# Side-chain swaps in an antibody Fv against a DUF4325 protein

A tryptophan, set in a loop close to an aspartate, is the most distinctive residue of this site on a DUF4325 domain-containing protein from Pseudomonadota. The rest of the site combines loops carrying more acidic residues with a helical surface of mixed polar and hydrophobic side chains.

Target sequence: MINNKITIDVSQFSEDPWGRDEQDNPISSGAAFRKQYLIEAFNQYDKVIVDFSKLQDMPDSGFLGESFVGLVKHDGFTYEEVLKKLVVLPQDEFYPITVEQIITLARDEYKRVNMQGK

Starting antibody Fv: VH: EVQLVQSGAEVKKPGSSVKVSCKASGGTFGDYIISWVRQAPGQGLEWMGGIQVQLGITNYAQKFQGRVTITADESTSTAYMELSSLRSEDTAVYYCARYDDSGSGKIDSWGQGTLVTVSS VL: NFMLTQPHSVSESPGKTVTISCTRSSLKLVPRRVYWYQQRPGSAPTTVIYRGNKLASGVPDRFSGSIDSSSNSASLTISGLKTEDEADYYCQSIGKNSISLVFGGGTKLTVL

In silico complex, binder last:
Amino acid sequence: MINNKITIDVSQFSEDPWGRDEQDNPISSGAAFRKQYLIEAFNQYDKVIVDFSKLQDMPDSGFLGESFVGLVKHDGFTYEEVLKKLVVLPQDEFYPITVEQIITLARDEYKRVNMQGK
Amino acid sequence: EVQLVQSGAEVKKPGSSVKVSCKASGGTFGDYIISWVRQAPGQGLEWMGGIQVQLGITNYAQKFQGRVTITADESTSTAYMELSSLRSEDTAVYYCARYDDSGSGKIDSWGQGTLVTVSS
Amino acid sequence: NFMLTQPHSVSESPGKTVTISCTRSSLKLVPRRVYWYQQRPGSAPTTVIYRGNKLASGVPDRFSGSIDSSSNSASLTISGLKTEDEADYYCQSIGKNSISLVFGGGTKLTVL
């Protein structure tokens, strides 16, 4: 477990992952990907490499959000844990930036709502 | 029921720039992608670029890379497309179009179009 | 990105059926990433079909969309053709990232 990493080949989950949950996509949604792969990986490993490089097309932000922000909203992780452990491939001009922005915007909205809700 | 309302027609000289606005009414603006698509007289639809509004992430067609800048202002629900170094072949109707990036993929609105004429 | 190829024009008589094809140049054409637009002269495009086979609101059910995986193409089919169907039709797909769009070259439908 310690200093270890896992690489998750997203194409083994689905050749076309999309959508937030089973209402969007009954087969290969972000919720399904999170439940089948990410929860266990984030509990057991120091680094979780999520490799999209074999996909023909990039998943939508709904898929990415439900996959990674869903760990915080539904599965008891913190935004800091997810940002520290998560690595996305390929390291291109879109995947790392898009995923980081999705996570950090959700974190910032959580902080803003908690300040207003007080 | 979202409406996209674009700024009015413009006449420009070669070498100048144009900035077209696209204001959304209704719905949440930040969850969407705003695309800019132009159509020269007698020609087909040509994608220029787009922006995921909330994330601020843009992508431009290679043909326009370096000449086009797309921005969005979430507080006013307005997207902008600026095209620089105008040429006569940039004469076209410029459309904005909106679709969500949540997996549904449905374009739910097109702007009315903005005619940009480039002539000396 | 990839290209979407459409026939330049098609024509058919009122009451008949026409099919407009849209072929992706490389890699698999995925149904949920396929869209069809109608554009009448002087007007903005309007969505006819989304995600391969779903009708947009207000579109008559004589319009339909399909994907043929063996030919890697999408089709827009219009049955019971009416003169009001005379327009340009564009297929469109989402590019390799979720922001990019790719349009077909367009097909002029003439109803004779």

All structures and binding effects here come from computation rather than measurement. Residues are numbered sequentially along each chain, not by an antibody scheme. Each variant is made from the running best and compared with it.

## Light-chain Arg32→Glu

This CDR-L1 swap is predicted to be severely damaging. In the starting design, light-chain Arg32 lies against target Trp18 and Asp16 and forms a salt bridge with the aspartate. With glutamate, the model cannot place the antibody reliably, so there are no new contacts to interpret. The likely cause is that an attraction to Asp16 becomes a repulsion. The starting design remains the running best.

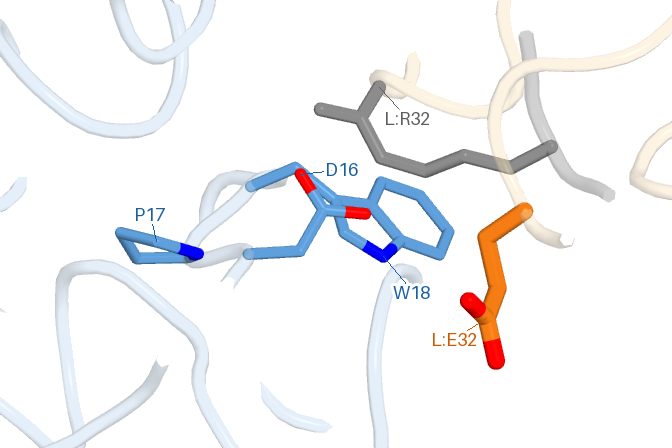
Light-chain Arg32→Glu, with the old side chain in gray, the new one in orange, and target Asp16, Pro17 and Trp18 in blue. In every panel, a dashed line is a polar contact in that particular model; some don't hold up in repeat predictions, and the text doesn't count them.

## Light-chain Ser98→His

Predicted binding is improved by this CDR-L3 swap. Serine makes no consistent contact with the target, whereas histidine rests against target Asp60. The ring probably spans a gap that the short serine cannot. Light-chain His98 is carried forward.

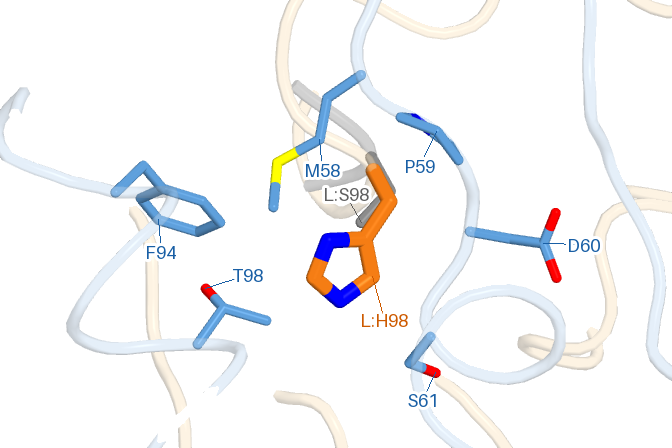
Light-chain Ser98→His beside target Met58, Pro59, Asp60, Ser61, Phe94 and Thr98.

## Heavy-chain Ile57→Arg

With arginine at this CDR-H2 position, the variant is predicted to bind more weakly. Isoleucine sits against Thr98 and Gln101 on a target helix, and arginine exchanges that packing for a hydrogen bond to Thr98.

Elsewhere, target Ser61 gains a hydrogen bond from heavy-chain Gln52 but loses one from the backbone of heavy-chain Asp101, and light-chain Arg33 gains a salt bridge to target Asp57. In this background, the new polar contacts apparently do not repay what is lost. The running best keeps its isoleucine.

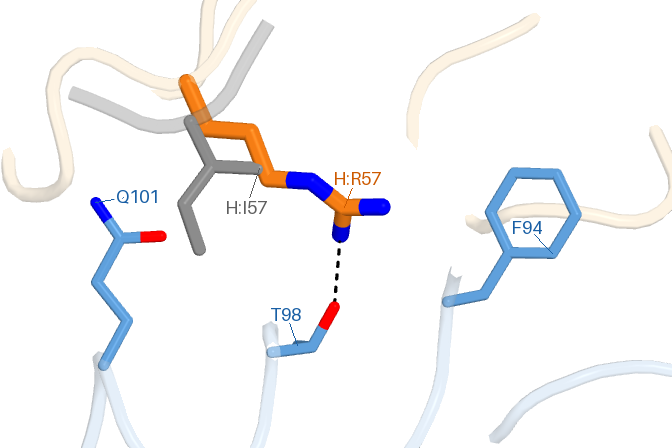
Heavy-chain Ile57→Arg near target Phe94, Thr98 and Gln101.

## Light-chain His98→Phe

Phenylalanine here is expected to enhance affinity. Histidine meets only target Asp60, while phenylalanine also reaches target Met58, Ser61 and Thr98. A slightly larger, nonpolar ring seems better suited to this spot, where a target loop meets the helices, and it costs less to remove from water. This variant becomes the running best.

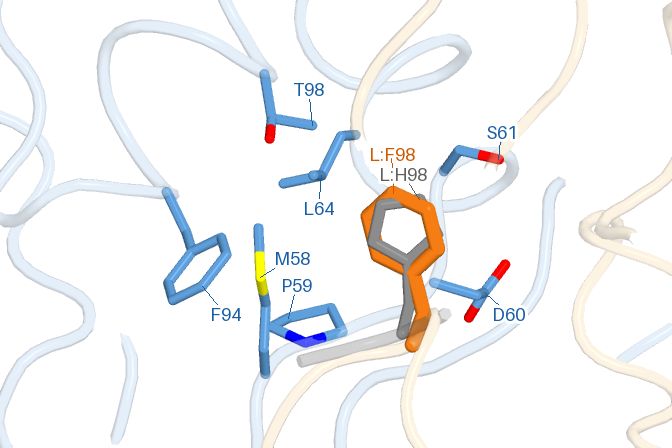
Light-chain His98→Phe among target Met58, Asp60, Ser61, Leu64, Phe94 and Thr98.

## Heavy-chain Ile57→Tyr

By the model, this variant is far less likely to bind. Tyrosine only grazes target Thr98 and Gln101, where isoleucine sits snugly. Its neighbours shift too: heavy-chain Leu55 takes over contact with target Leu105 from heavy-chain Gln54 and loses its backbone hydrogen bond to target Gln101. The broad, rigid ring may fit poorly against the helix and disturb CDR-H2. The swap is dropped.

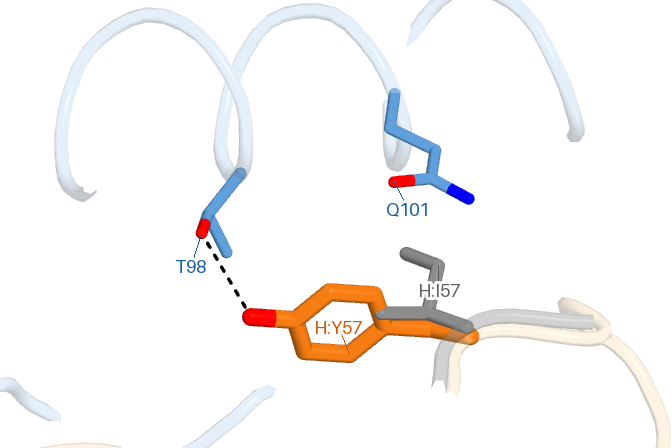
Heavy-chain Ile57→Tyr by target Thr98 and Gln101, with the old binder overlaid on the new pose.

## Light-chain Arg32→Lys

Predicted binding is reduced with lysine. The positive charge remains, but the salt bridge to target Asp16 disappears, and little contact with Asp16 or Trp18 survives at this position. Light-chain Val30 and Arg51 pick up contacts with those target residues, respectively, without making up the difference.

Taken with the glutamate result, this suggests that charge is only part of the requirement. Arginine's flat guanidinium group can pair with a carboxylate while lying against an aromatic ring, which lysine does less well. Arginine stays.

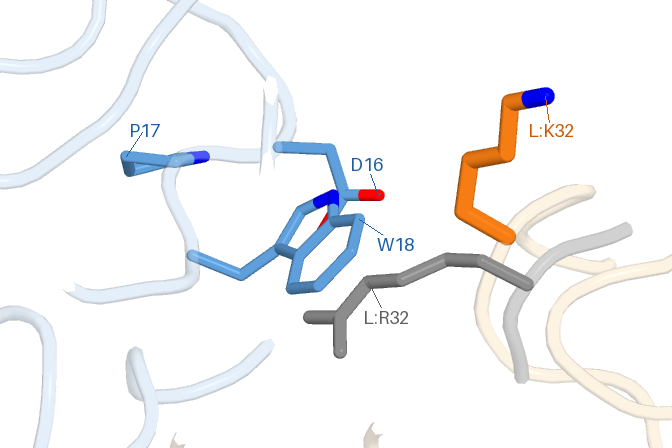
Light-chain Arg32→Lys next to target Asp16, Pro17 and Trp18.

## Light-chain Gly95→Lys

This CDR-L3 swap is expected to reduce affinity sharply. Both glycine and lysine make only marginal contact with target Asp57, so the added charge finds no steady partner. Nearby salt bridges rearrange: light-chain Arg24 loses target Asp57, and light-chain Arg33 switches from target Asp16 to Asp57.

Lysine may crowd an already positive region, or the loop may need glycine's small size and backbone freedom. The running best retains glycine.

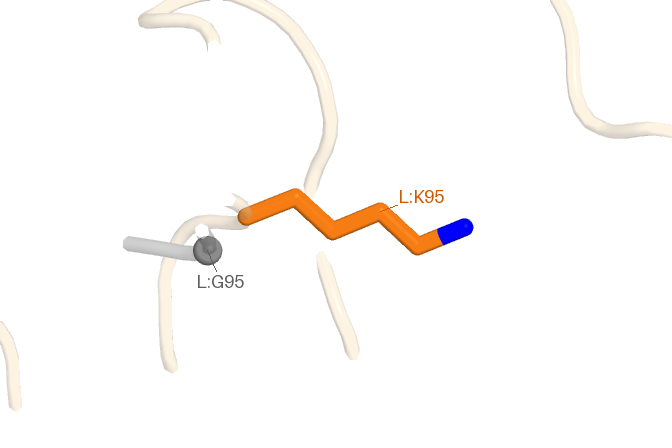
Light-chain Gly95→Lys, with no target residue near enough to be drawn.

## Light-chain Phe98→Ala

The alanine variant is predicted to bind much more weakly. The ring's contacts with target Met58, Asp60, Ser61 and Thr98 give way to a faint brush with Met58 and Pro59. Along with the serine and histidine results, this implies that the position needs enough bulk to fill the space, and that being nonpolar is not sufficient. Phenylalanine is kept.

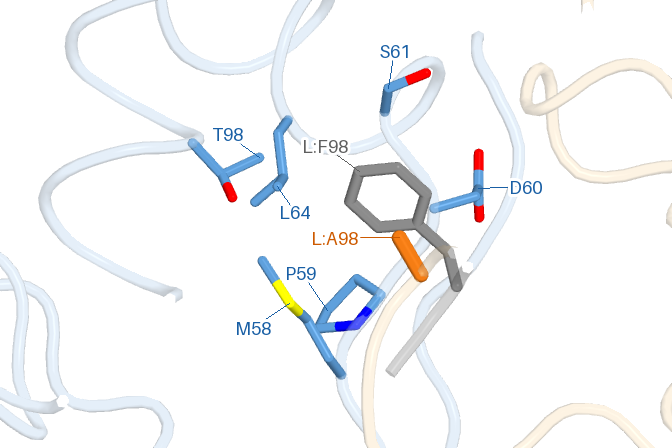
Light-chain Phe98→Ala with target Met58, Pro59, Asp60, Ser61, Leu64 and Thr98.

## Heavy-chain Ile57→Leu

Leucine is predicted to be tolerated, leaving binding about the same. It holds the contact with target Thr98 but not Gln101, while light-chain Val30 and Arg51 gain contacts with target Asp16 and Trp18, respectively. An aliphatic side chain of equal size plausibly does much the same job. With no clear gain, the running best is unchanged.

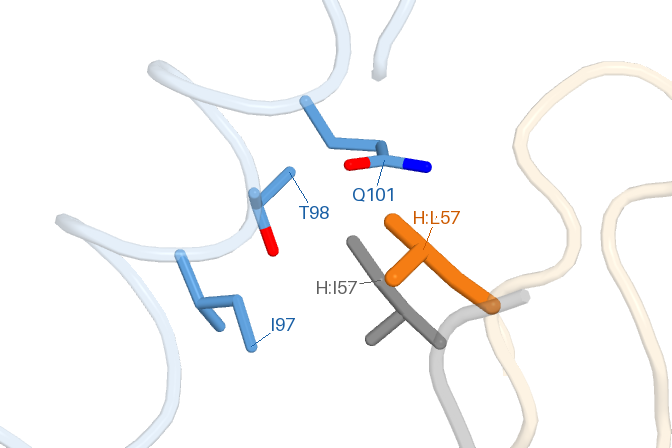
Heavy-chain Ile57→Leu alongside target Ile97, Thr98 and Gln101.

## Light-chain Leu27→Val

Predicted binding is essentially unchanged by this CDR-L1 swap. Valine leans on target Gln56 as leucine does, although light-chain Arg33 loses a hydrogen bond to the backbone of target Met58. A smaller branched side chain appears adequate for this contact. Leucine remains in the running best.

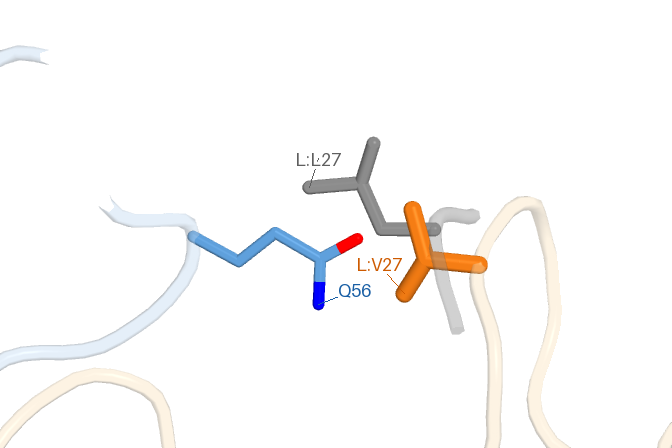
Light-chain Leu27→Val beside target Gln56.

## Heavy-chain Ile57→Arg in the light-chain Phe98 background

Here the swap is predicted to be advantageous. Where isoleucine simply rests against target Thr98 and Gln101, arginine hydrogen-bonds to Thr98 and the backbone of Glu93, and lies along Phe94 and Gln101.

Light-chain Arg33 also gains a salt bridge to target Asp57, and light-chain Arg51 meets target Trp18. In exchange, heavy-chain Gln54 leaves target Leu105, and backbone hydrogen bonds are lost from heavy-chain Leu55 to target Gln101 and from light-chain Lys96 to target Met58.

This variant differs from the earlier Ile57→Arg variant only in having phenylalanine instead of histidine at light-chain position 98. That phenylalanine also touches target Thr98, so it may seat the helix where arginine can engage it more fully. Heavy-chain Arg57 joins the running best.

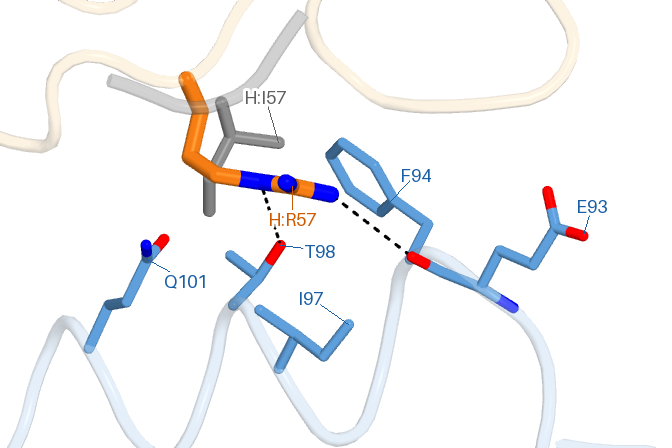
Heavy-chain Ile57→Arg with target Glu93, Phe94, Ile97, Thr98 and Gln101.

## Heavy-chain Tyr99→Arg

This CDR-H3 swap is predicted to be highly damaging. Neither side chain makes lasting contact with the target, so direct contacts do not explain it. Heavy-chain Arg57 loses its hold on target Glu93 and Phe94, and heavy-chain Leu55 parts from target Ile102, although heavy-chain Gln52 gains a hydrogen bond to target Ser61. Tyrosine may support the binding loops from within the antibody, and it is retained.

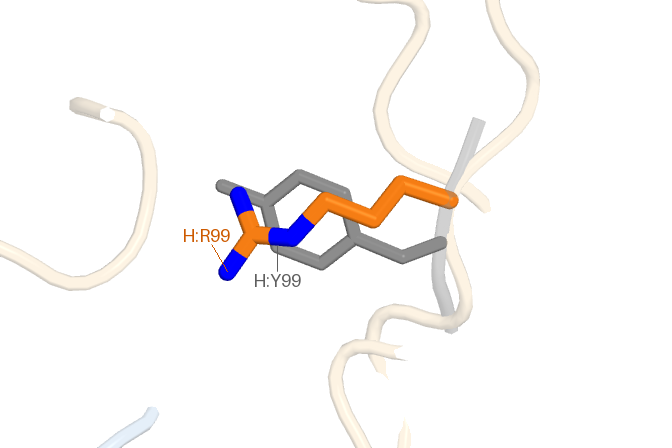
Heavy-chain Tyr99→Arg, with no target residue close enough to show.

## Light-chain Leu27→Gly

Glycine at this position is expected to reduce affinity. Contact with target Gln56 nearly vanishes, and light-chain Arg33 loses its salt bridge to target Asp57. Other contacts appear but do not compensate: backbone hydrogen bonds from heavy-chain Ser102 to target Arg20 and from light-chain Lys96 to target Met58, plus contact between light-chain Phe98 and that methionine.

Since valine is tolerated, the position probably needs a modest side chain to cover Gln56 or steady CDR-L1. The swap is not kept.

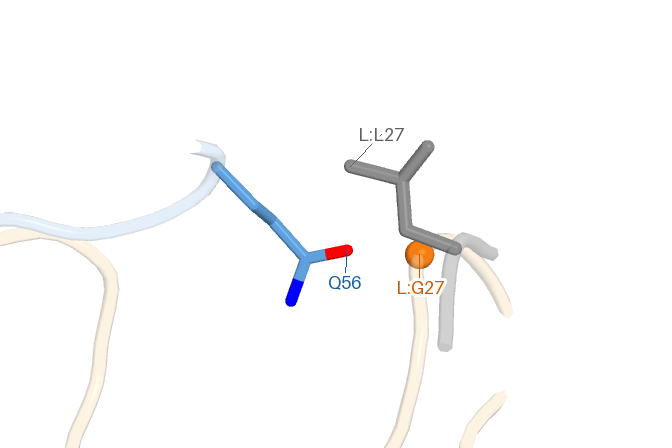
Light-chain Leu27→Gly near target Gln56.

## Light-chain Arg33→His

The model makes this CDR-L1 variant less likely to bind. In the running best, light-chain Arg33 links separate target loops through salt bridges to Asp16 and Asp57, and also hydrogen-bonds to the backbone of target Met58. Histidine, shorter and mostly neutral, scarcely reaches either aspartate, which probably explains the result.

Light-chain Ile94 gains contact with target Asp57, but light-chain Arg51 leaves target Trp18, and heavy-chain Asp101 loses its backbone hydrogen bond with target Gly62. The running best stands.

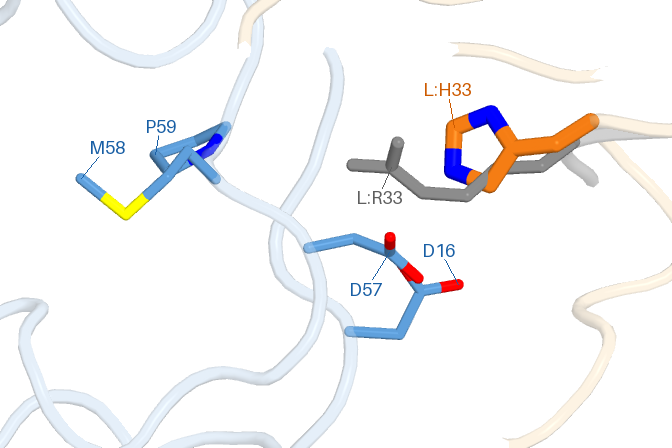
Light-chain Arg33→His among target Asp16, Asp57, Met58 and Pro59.

## Light-chain Arg33→Phe

Predicted binding is greatly reduced with phenylalanine. The ring still lies against target Asp57, but the salt bridges and the hydrogen bond to target Met58 are gone. Covering a carboxylate without offering a polar partner is usually costly, which may be why this swap fares worse than histidine. Arginine is kept.

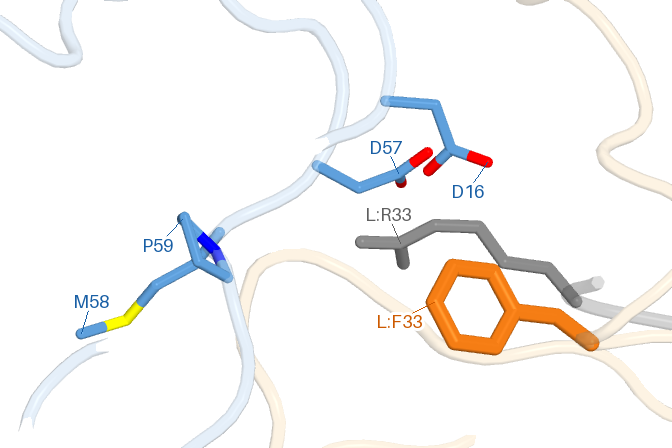
Light-chain Arg33→Phe beside target Asp16, Asp57, Met58 and Pro59.

## The overall best design

The best design carries light-chain Ser98→Phe + heavy-chain Ile57→Arg. It is predicted to bind much more tightly than the start, and its interface is modelled with confidence.

Final sequence: VH: EVQLVQSGAEVKKPGSSVKVSCKASGGTFGDYIISWVRQAPGQGLEWMGGIQVQLGRTNYAQKFQGRVTITADESTSTAYMELSSLRSEDTAVYYCARYDDSGSGKIDSWGQGTLVTVSS VL: NFMLTQPHSVSESPGKTVTISCTRSSLKLVPRRVYWYQQRPGSAPTTVIYRGNKLASGVPDRFSGSIDSSSNSASLTISGLKTEDEADYYCQSIGKNFISLVFGGGTKLTVL

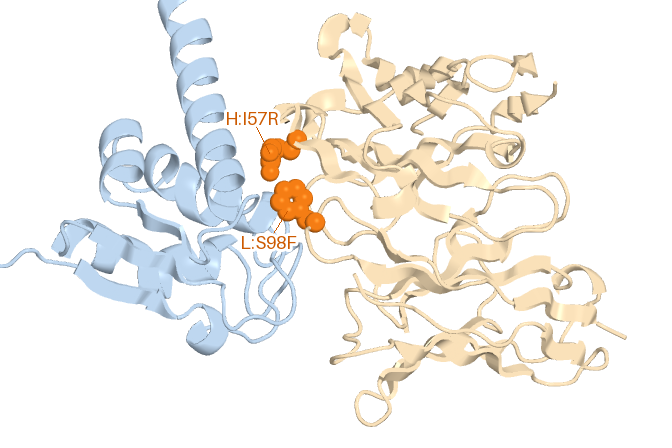
The whole final complex, with the target in pale blue, the antibody in pale orange, and light-chain Ser98→Phe + heavy-chain Ile57→Arg as orange spheres.

## What this target wants from a binder

At the acidic loops, the predictions favor arginine at light-chain positions 32 and 33, the first against target Asp16 and Trp18 and the second between target Asp16 and Asp57. Beside target Gln56, either leucine or valine serves at light-chain position 27.

Toward the helices, they favor a large nonpolar ring at light-chain position 98, where phenylalanine ends up against target Asp60, Ser61, Phe94 and Thr98. With that ring present, arginine is preferred at heavy-chain position 57, whereas isoleucine does better in the histidine background. Heavy-chain Leu55 on target Gln101 and Ile102, and the backbone of heavy-chain Asp101 at target Ser61 and Gly62, also form part of the interface, though no swap tests them.

The predictions argue against replacing either of those light-chain arginines, even with lysine at position 32. They also disfavor shrinking light-chain Phe98, removing the side chain at light-chain position 27, and putting tyrosine at heavy-chain position 57. Finally, they favor keeping light-chain Gly95 and heavy-chain Tyr99: both have little contact with the target, yet a long positive side chain at either is predicted to be very damaging, despite the acidic site.